A glutamate on one strand of the target, a bacterial Roadblock/LAMTOR2 domain-containing protein, stood out in this site: the starting antibody Fv met it with a salt bridge, a hydrogen bond and nonpolar packing all at once.

Target sequence: MMVERLRELQASSPDIEASAIVSVDGLTIASALPQGVEEDRVSAMSAAMLSLGERIANELGRGSLDQVYIKGEKGYVVLMSVGEEAVLTALAREQAKLGLLFLDMRRAAEDLTKMI

Starting design: VH: EVKLLESGGGLVKPGGSLKLSCTASGIKLEFFETSWVRQIPEKRLEWVASIENNGKIFYPDSVAGRFTISRDNVRNILYLQMSSLRSEDTALYYCARGKRLSYWGQGTLVTVSS VL: DIVMTQAAFSNPVTLGTSASISCRSTKSVPYDDGNPGFYWYLQKPGQSPQLLIYQITNRYSGVPNRFSSSGSGTDFTLRISRVEAEDVGVYYCAQYEGHQFTFGGGTKLEIK

Computed backbone of the complex, before any changes:
């Protein structure tokens, strides 16, 4: 069910190349990753992004972390909270339209929260 | 709201066995790491078992070979099977969630005494 | 083997003043996944432990900002500004390393 929801996200948002739901402890819950992308690496990096983002948001008075967005030369990595215990991570192409990307990911995160 | 409720504690003689349960609601145990932690009366907290979402299991040397952690994903219950119990196993046993140990139950008391 | 050391009692404090609780570990806190495995817990009288601080400095949800934590390597300090009566209890540090949890012996917060 969760893997299917991740595949639906990628199908409806074709600029999303990969997605995973990861526990706040860095453990993979479900993934839809292309061949050659290691699940454990994505999960560990997602946990690191969450940890640092939570600290920055708290220390700078920004409240609870909602999302992290990293733009690299070849695209984006976006992390969004899934309830309090998990995160949705997506890899997206450089041409992705950020407003649509965030909206699609938010809808998926809401659905995934009901499944965990 | 995540809730954890331990049960199954009691009085047992040295060498005996006991099975503890932790019933979870508000979260599915199958997706998260869950641990047993015991509190020796009045002071010490001691980790005694963990099970990861992928089924990997870890114990400290103090209980290895005597305790078995397991999980029923359908009923959403975590178990601790204890055997060859010793007086030093007397403690309040908690289940707790995650590497952060962010949720704790109320604990169930195990007393090992002759 | 990791040993985490805390004094059994804090220096007694007057309500409304600051308290500090120290923790020392025999092993430096790891950053293997960017997720440092150091935590503070409070156990109020008659209650289960509750998480206060995770990853050395992060306050858990609902923890007042008068709690703060600092440290690196092997030495860590929990500071409570403006101590309130509800802060009474035993404070535990803990380290997660190599799939294992290790707890300090606990420090009881004393109020004059």
């Amino acid at each position: 069910m969760m893997v299917e929801r991740l595949r639906e996200l990628q199908a409806s948002s074709p600029d999303i190349e990969a997605s995973a739901i990861v526990s706040v402890d860095g453990l993979t819950i479900a993934s839809a990753l292309p061949q050659g992308v290691e699940e454990d690496r994505v999960s560990a990096m997602s946990a690191a992004m969450l940890s640092l983002g939570e600290r920055i948001a708290n220390e700078l008075g920004r409240g609870s972390l909602d999302q992290v967005y990293i733009k690299g030369e070849k695209g984006y990595v976006v992390l969004m909270s899934v309830g309090e215990e998990a995160v949705l991570t997506a890899l997206a192409r450089e041409q992705a339209k950020l407003g649509l990307l965030f909206l699609d990911m938010r809808r998926a995160a809401e659905d995934l929260t009901k499944m965990i | 709201e995540v809730k954890l409720l331990e049960s199954g504690g009691g009085l047992v003689k040295p060498g005996g066995s006991l099975k503890l349960s932790c019933t979870a609601s508000g979260i599915k145990l199958e997706f998260f790491e869950t641990s047993w932690v015991r509190q020796i009366p009045e002071k010490r907290l001691e980790w005694v078992a963990s099970i990861e979402n992928n089924g990997k299991i870890f114990y400290p040397d103090s209980v290895a070979g005597r305790f078995t952690i397991s999980r029923d994903n359908v009923r959403n219950i975590l178990y601790l099977q204890m055997s060859s119990l010793r007086s030093e196993d007397t403690a309040l046993y908690y289940c707790a969630r995650g590497k952060r140990l962010s949720y704790w139950g109320q604990g169930t008391l195990v007393t090992v005494s002759s | 083997d990791i040993v985490m050391t805390q004094a059994a009692f804090s220096n007694p404090v007057t309500l409304g003043t600051s308290a500090s609780i120290s923790c020392r570990s025999t092993k430096s806190v790891p950053y293997d996944d960017g997720n440092p495995g150091f935590y503070w817990y409070l156990q109020k009288p008659g209650q289960s432990p509750q998480l206060l601080i995770y990853q050395i400095t992060n306050r858990y949800s609902g923890v007042p900002n008068r709690f703060s934590s600092s440290g690196s390597g092997t030495d860590f300090t929990l500071r409570i500004s403006r101590v309130e009566a509800e802060d009474v209890g035993v404070y535990y540090c803990a380290q997660y390393e190599g799939h294992q949890f290790t707890f300090g012996g606990g420090t009881k917060l004393e109020i004059k």

Every structure and binding outcome here came from computation, and none was measured. Numbering runs sequentially along each chain, without an antibody scheme. Binder residues are marked heavy-chain or light-chain, and unmarked residues belong to the target.

That glutamate, E85, lay near a nonpolar patch formed by M2, I29 and I116, and a loop carrying V24 and D25. The heavy chain covered this region, while the light chain faced a helix bearing S51, E54 and R55. The starting Fv served as the first working design.

## Mutant 1

Introducing heavy-chain F31→Y, F32→M and R97→K with light-chain N58→E greatly decreased predicted affinity. Both phenylalanines had rested on the nonpolar patch, the arginine had formed the salt bridge with E85, and the asparagine had touched R55. The mutant could not be placed reliably on the target, so no single change could be blamed. None was kept.

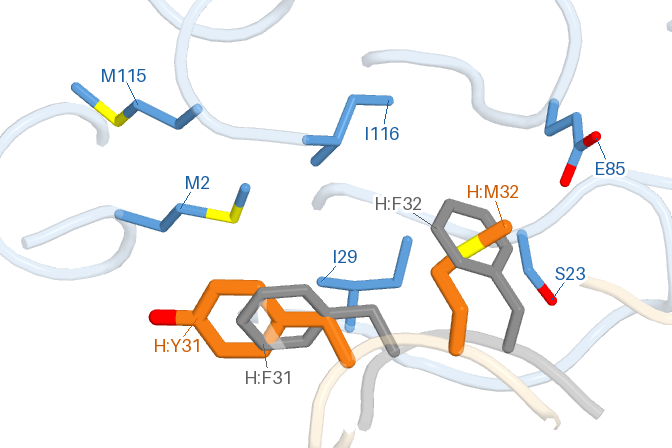
Heavy-chain F31→Y and F32→M near target M2, I29, E85 and I116, with old side chains gray, new ones orange and target residues blue. Dashes in these pictures mark polar contacts in a single prediction; the description keeps to bonds found in a majority of the models.

## Mutant 2

With heavy-chain F32→L, E33→R and K99→F plus light-chain N35→P, the Fv was predicted to bind more tightly. The pose shifted. The leucine kept only E85 among its predecessor's partners, and the arginine found no steady contact. Where the lysine had engaged D25, the new phenylalanine lay against V24 and D25 and hydrogen-bonded to E85 through its backbone. The proline settled against S51, which the asparagine had only grazed.

The added packing may have helped, though no change was tested alone. This mutant became the working design.

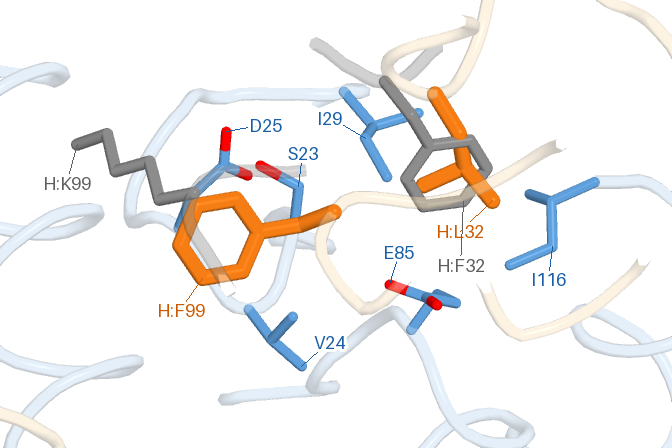
Heavy-chain F32→L and K99→F with target S23, V24, D25, I29, E85 and I116.

## Mutant 3

When the binder carried heavy-chain R100→S with light-chain Y54→V, Y60→W and S61→D, its predicted affinity fell sharply. The arginine had spanned the site, forming a salt bridge with E54 while contacting V24, E84 and E85. Light-chain Y54 had also hydrogen-bonded to E54, and the other two residues had touched E84.

No dependable pose emerged. Removing a positive charge and adding a negative one near these glutamates probably hurt, and the changes were dropped.

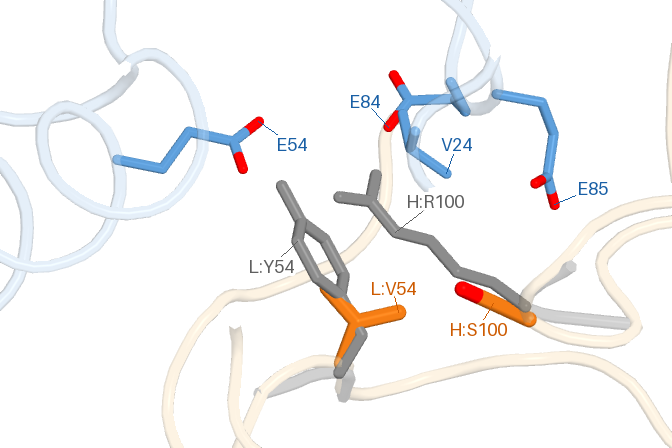
Heavy-chain R100→S and light-chain Y54→V, laid onto the earlier design's pose, with target V24, E54, E84 and E85.

## Mutant 4

Heavy-chain L32→E made the modelled binding far worse. The leucine had leaned on E85, whereas the mutant had no trustworthy pose. A carboxylate there would plausibly repel E85 and be costly to remove from water. The leucine stayed.

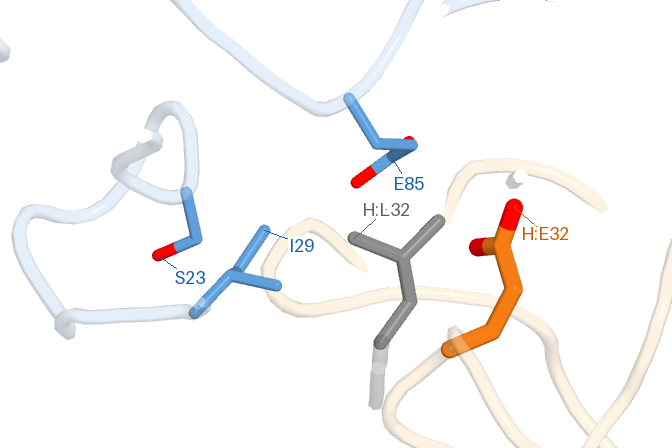
Heavy-chain L32→E with target S23, I29 and E85.

## Mutant 5

Following heavy-chain R100→F, L101→F and S102→N with light-chain S61→N, the target was expected to be bound far worse than by the working design. In a shifted pose, heavy-chain F100 still touched V24 but lost the arginine's links to E54, E84 and E85. Heavy-chain F101 made no steady contact, heavy-chain N102 preserved the serine's hydrogen bond to E85, and light-chain N61 loosened the contact with E84.

A ring can replace an arginine's bulk but not its charge or hydrogen bonds, which may explain much of the loss. Nothing was kept.

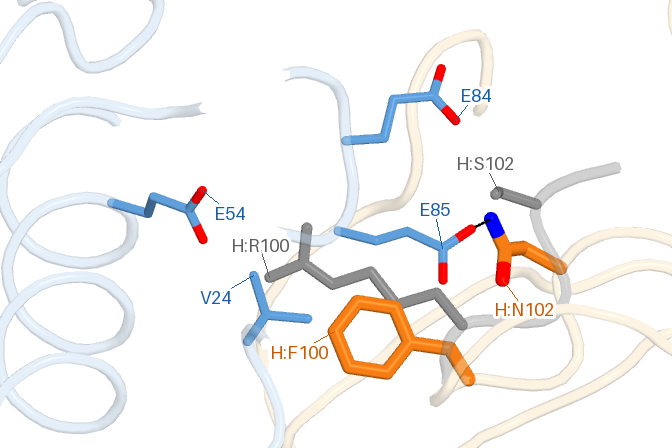
Heavy-chain R100→F and S102→N with target V24, E54, E84 and E85.

## Mutant 6

The light-chain N58→V mutant came out as a better predicted binder. The asparagine had only brushed the helix, while valine packed against E54 and R55, and light-chain Q55 gained packing and a hydrogen bond with R55. Charged side chains have nonpolar stems, and valine probably suited that surface. The change was carried forward.

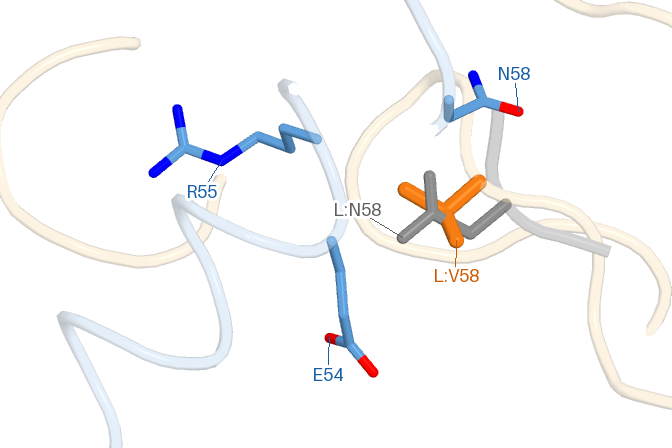
Light-chain N58→V with target E54, R55 and N58.

## Mutant 7

Introducing heavy-chain F31→Y and light-chain G34→L increased predicted affinity. Tyrosine covered M2, I29 and I116 as phenylalanine had. The glycine had scarcely reached R55, but leucine extended onto A48 and L52. Meanwhile light-chain P35 left S51, and light-chain Q55 lost its hydrogen bond to R55.

The new nonpolar contact offered a plausible explanation, although the two changes were not separated. Both entered the working design.

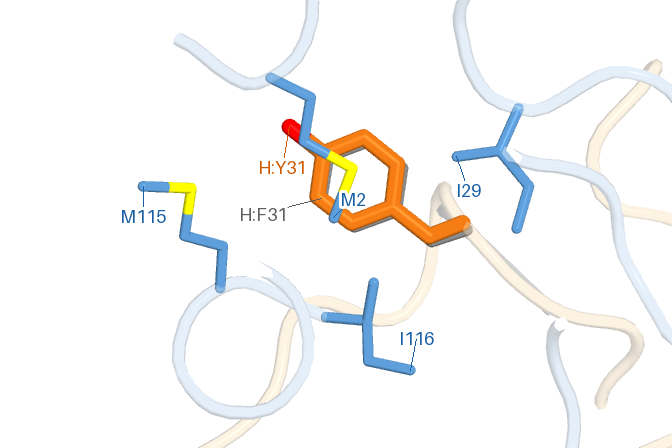
Heavy-chain F31→Y with target M2, I29, M115 and I116.

## Mutant 8

With heavy-chain R97→I, the Fv was predicted to bind more loosely. By now the arginine was hydrogen-bonding to the backbone of I116, which an isoleucine side chain cannot do. Heavy-chain R100 also lost contacts with E85. Gains elsewhere, including a salt bridge from heavy-chain R33 to D25, apparently did not compensate, and the change was dropped.

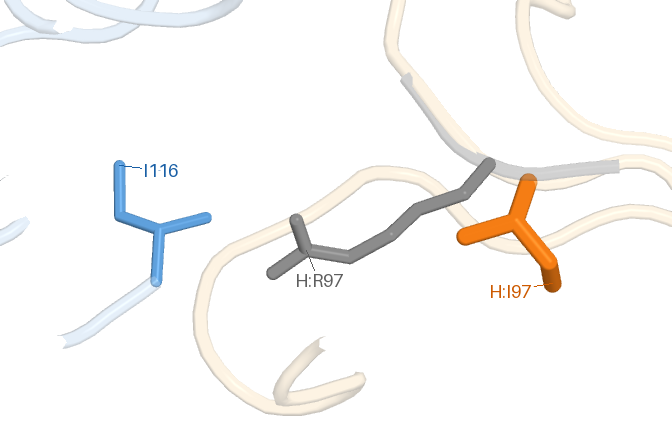
Heavy-chain R97→I with target I116.

## Mutant 9

When the binder carried heavy-chain R97→P with light-chain Y31→R, R59→K and Y60→G, its computed affinity fell steeply. Proline lost the hydrogen bond to I116, and glycine gave up the packing on E84. Light-chain Y31 had hydrogen-bonded to R55 and E59, whereas its replacement put a positive charge beside R55. The lysine gained a hydrogen bond to target N58, but the losses and the repulsion probably outweighed it. The working design stood.

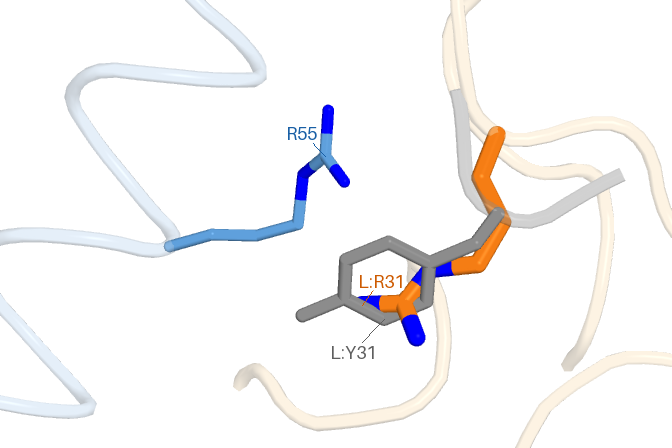
Light-chain Y31→R beside target R55, with the old binder laid onto the new pose.

## Mutant 10

Heavy-chain Y31→H made essentially no difference to predicted binding. Histidine covered the same M2, I29 and I116 and added a hydrogen bond to the I116 backbone. A flat ring seemed sufficient here, and the extra bond brought no clear benefit. Tyrosine was retained.

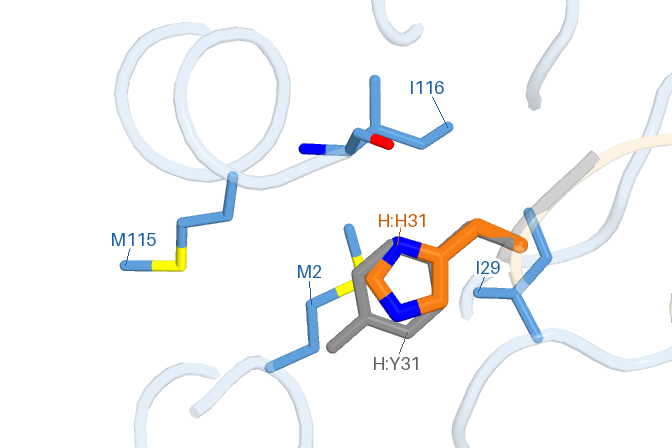
Heavy-chain Y31→H with target M2, I29, M115 and I116.

## Mutant 11

Following light-chain V58→I, the target was expected to be bound about as well as by the working design. Valine at this stage touched only R55. Isoleucine also reached E54 and target N58, but light-chain T57 lost its backbone hydrogen bond to the latter. These effects may have cancelled, and valine stayed.

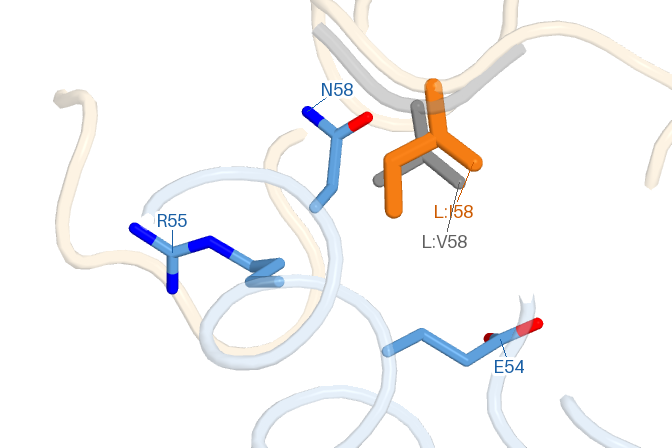
Light-chain V58→I with target E54, R55 and N58.

## Mutant 12

The heavy-chain L32→K mutant came out as a far worse predicted binder. Lysine traded the leucine's packing on E85 for contact with I116 and a hydrogen bond to the E84 backbone. Heavy-chain N53 lost its hydrogen bond to T28, and heavy-chain S102 its packing on E85.

A positive charge near a glutamate can look attractive, yet both charges had now fared badly here, suggesting a position better suited to a nonpolar side chain. Leucine remained.

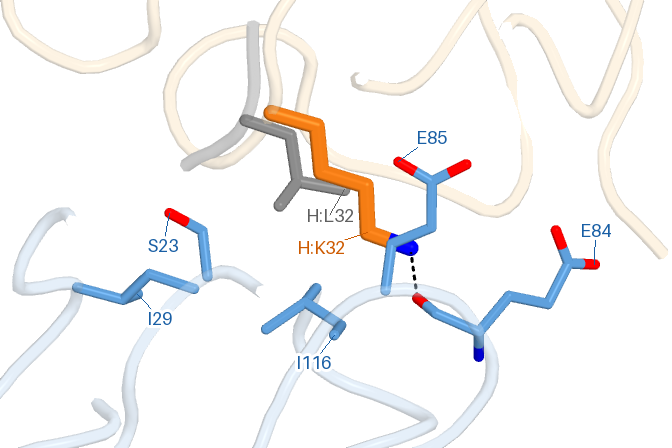
Heavy-chain L32→K with target S23, I29, E84, E85 and I116.

## Mutant 13

Introducing heavy-chain Y31→Q and light-chain Q55→R greatly decreased modelled affinity. The new glutamine touched I116 and hydrogen-bonded to the M115 backbone, but left M2 and I29. The arginine kept S51 while losing the old contacts with E54 and R55, and light-chain P36 and V58 also came off R55. Either weakened region could have accounted for the result, and neither change was kept.

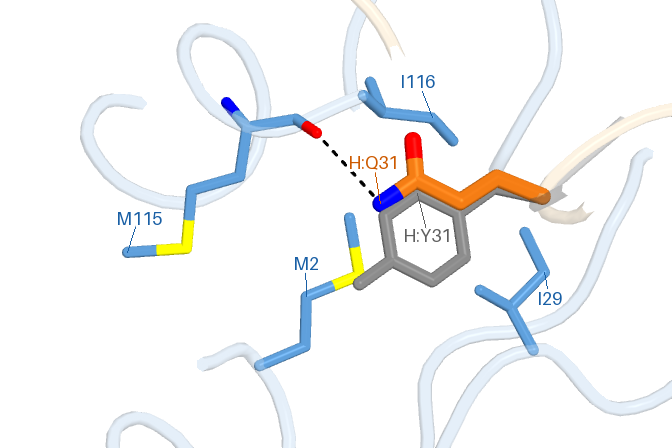
Heavy-chain Y31→Q with target M2, I29, M115 and I116.

## Mutant 14

With heavy-chain Y31→V, G98→K and F99→H plus light-chain Q55→I, the Fv was predicted to bind much more loosely. The changes replaced the rings on the nonpolar patch and the V24 loop, put a long side chain where glycine had skimmed E85, and removed an amide bonded to S51 and E54. Without a reliable pose, the contacts could not show which mattered. The mutant was set aside.

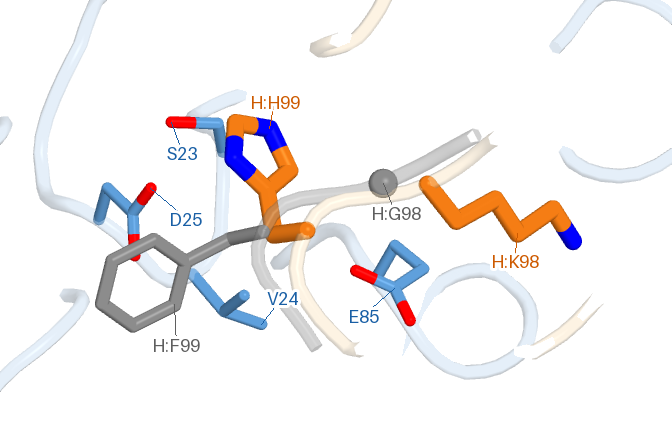
Heavy-chain F99→H and G98→K with target S23, V24, D25 and E85.

## Mutant 15

When the binder carried light-chain Y31→Q, its predicted affinity held about steady. The backbone hydrogen bond to R55 survived, while the tyrosine's packing on R55 and its side-chain bonds to R55 and E59 disappeared. Those contacts may have been worth little, or been offset by a new bond from light-chain Q55 to the S51 backbone. Tyrosine stayed.

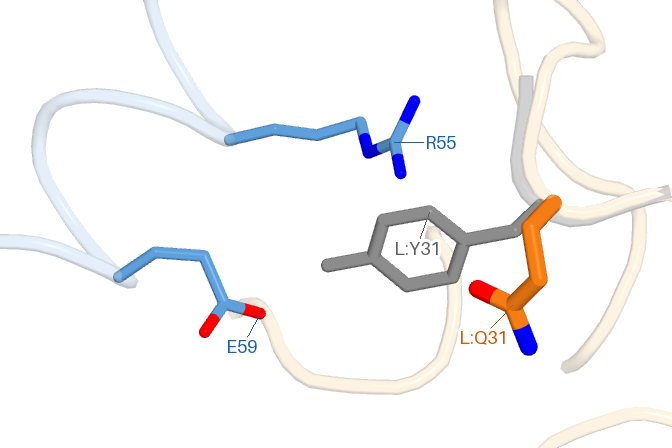
Light-chain Y31→Q with target R55 and E59.

## Mutant 16

Light-chain Y60→I left computed binding about the same. Both side chains rested against E84, suggesting that this contact needed no aromatic ring. The working design was unchanged.

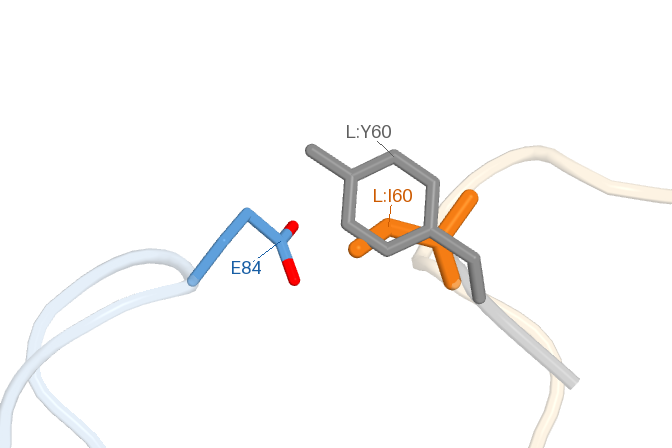
Light-chain Y60→I with target E84.

## The resulting design

Mutant 7 was the best overall and was predicted to bind far better than the start. It carried heavy-chain F31→Y, F32→L, E33→R and K99→F, with light-chain G34→L, N35→P and N58→V.

Final design: VH: EVKLLESGGGLVKPGGSLKLSCTASGIKLEYLRTSWVRQIPEKRLEWVASIENNGKIFYPDSVAGRFTISRDNVRNILYLQMSSLRSEDTALYYCARGFRLSYWGQGTLVTVSS VL: DIVMTQAAFSNPVTLGTSASISCRSTKSVPYDDLPPGFYWYLQKPGQSPQLLIYQITVRYSGVPNRFSSSGSGTDFTLRISRVEAEDVGVYYCAQYEGHQFTFGGGTKLEIK

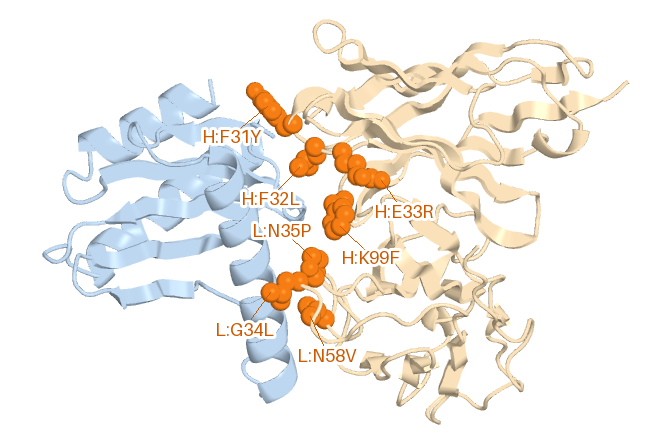
The whole final complex, with the target pale blue, the binder pale orange and side chains that differ from the start as orange spheres.

## What the target wanted

On the heavy chain, the predictions favored an aromatic ring at position 31 over M2, I29 and I116, a nonpolar residue such as leucine at 32 against E85, and arginine at 97 reaching the I116 backbone. Heavy-chain F99 on V24 and D25, and heavy-chain R100 linking E54 with E84 and E85, also appeared to carry the interface, though they were changed only in groups.

On the light chain, they favored valine or isoleucine at position 58 against the helix. With less direct support, they favored leucine at 34 on A48 and L52, and the hydrogen-bonding tyrosine and glutamine at 54 and 55 facing target E54. Light-chain position 31 tolerated glutamine, and 60 tolerated isoleucine.

The predictions argued against either charge at heavy-chain 32 and against losing heavy-chain R97. More tentatively, they disfavored replacing heavy-chain R100, uncovering the nonpolar patch, or placing arginine beside target R55.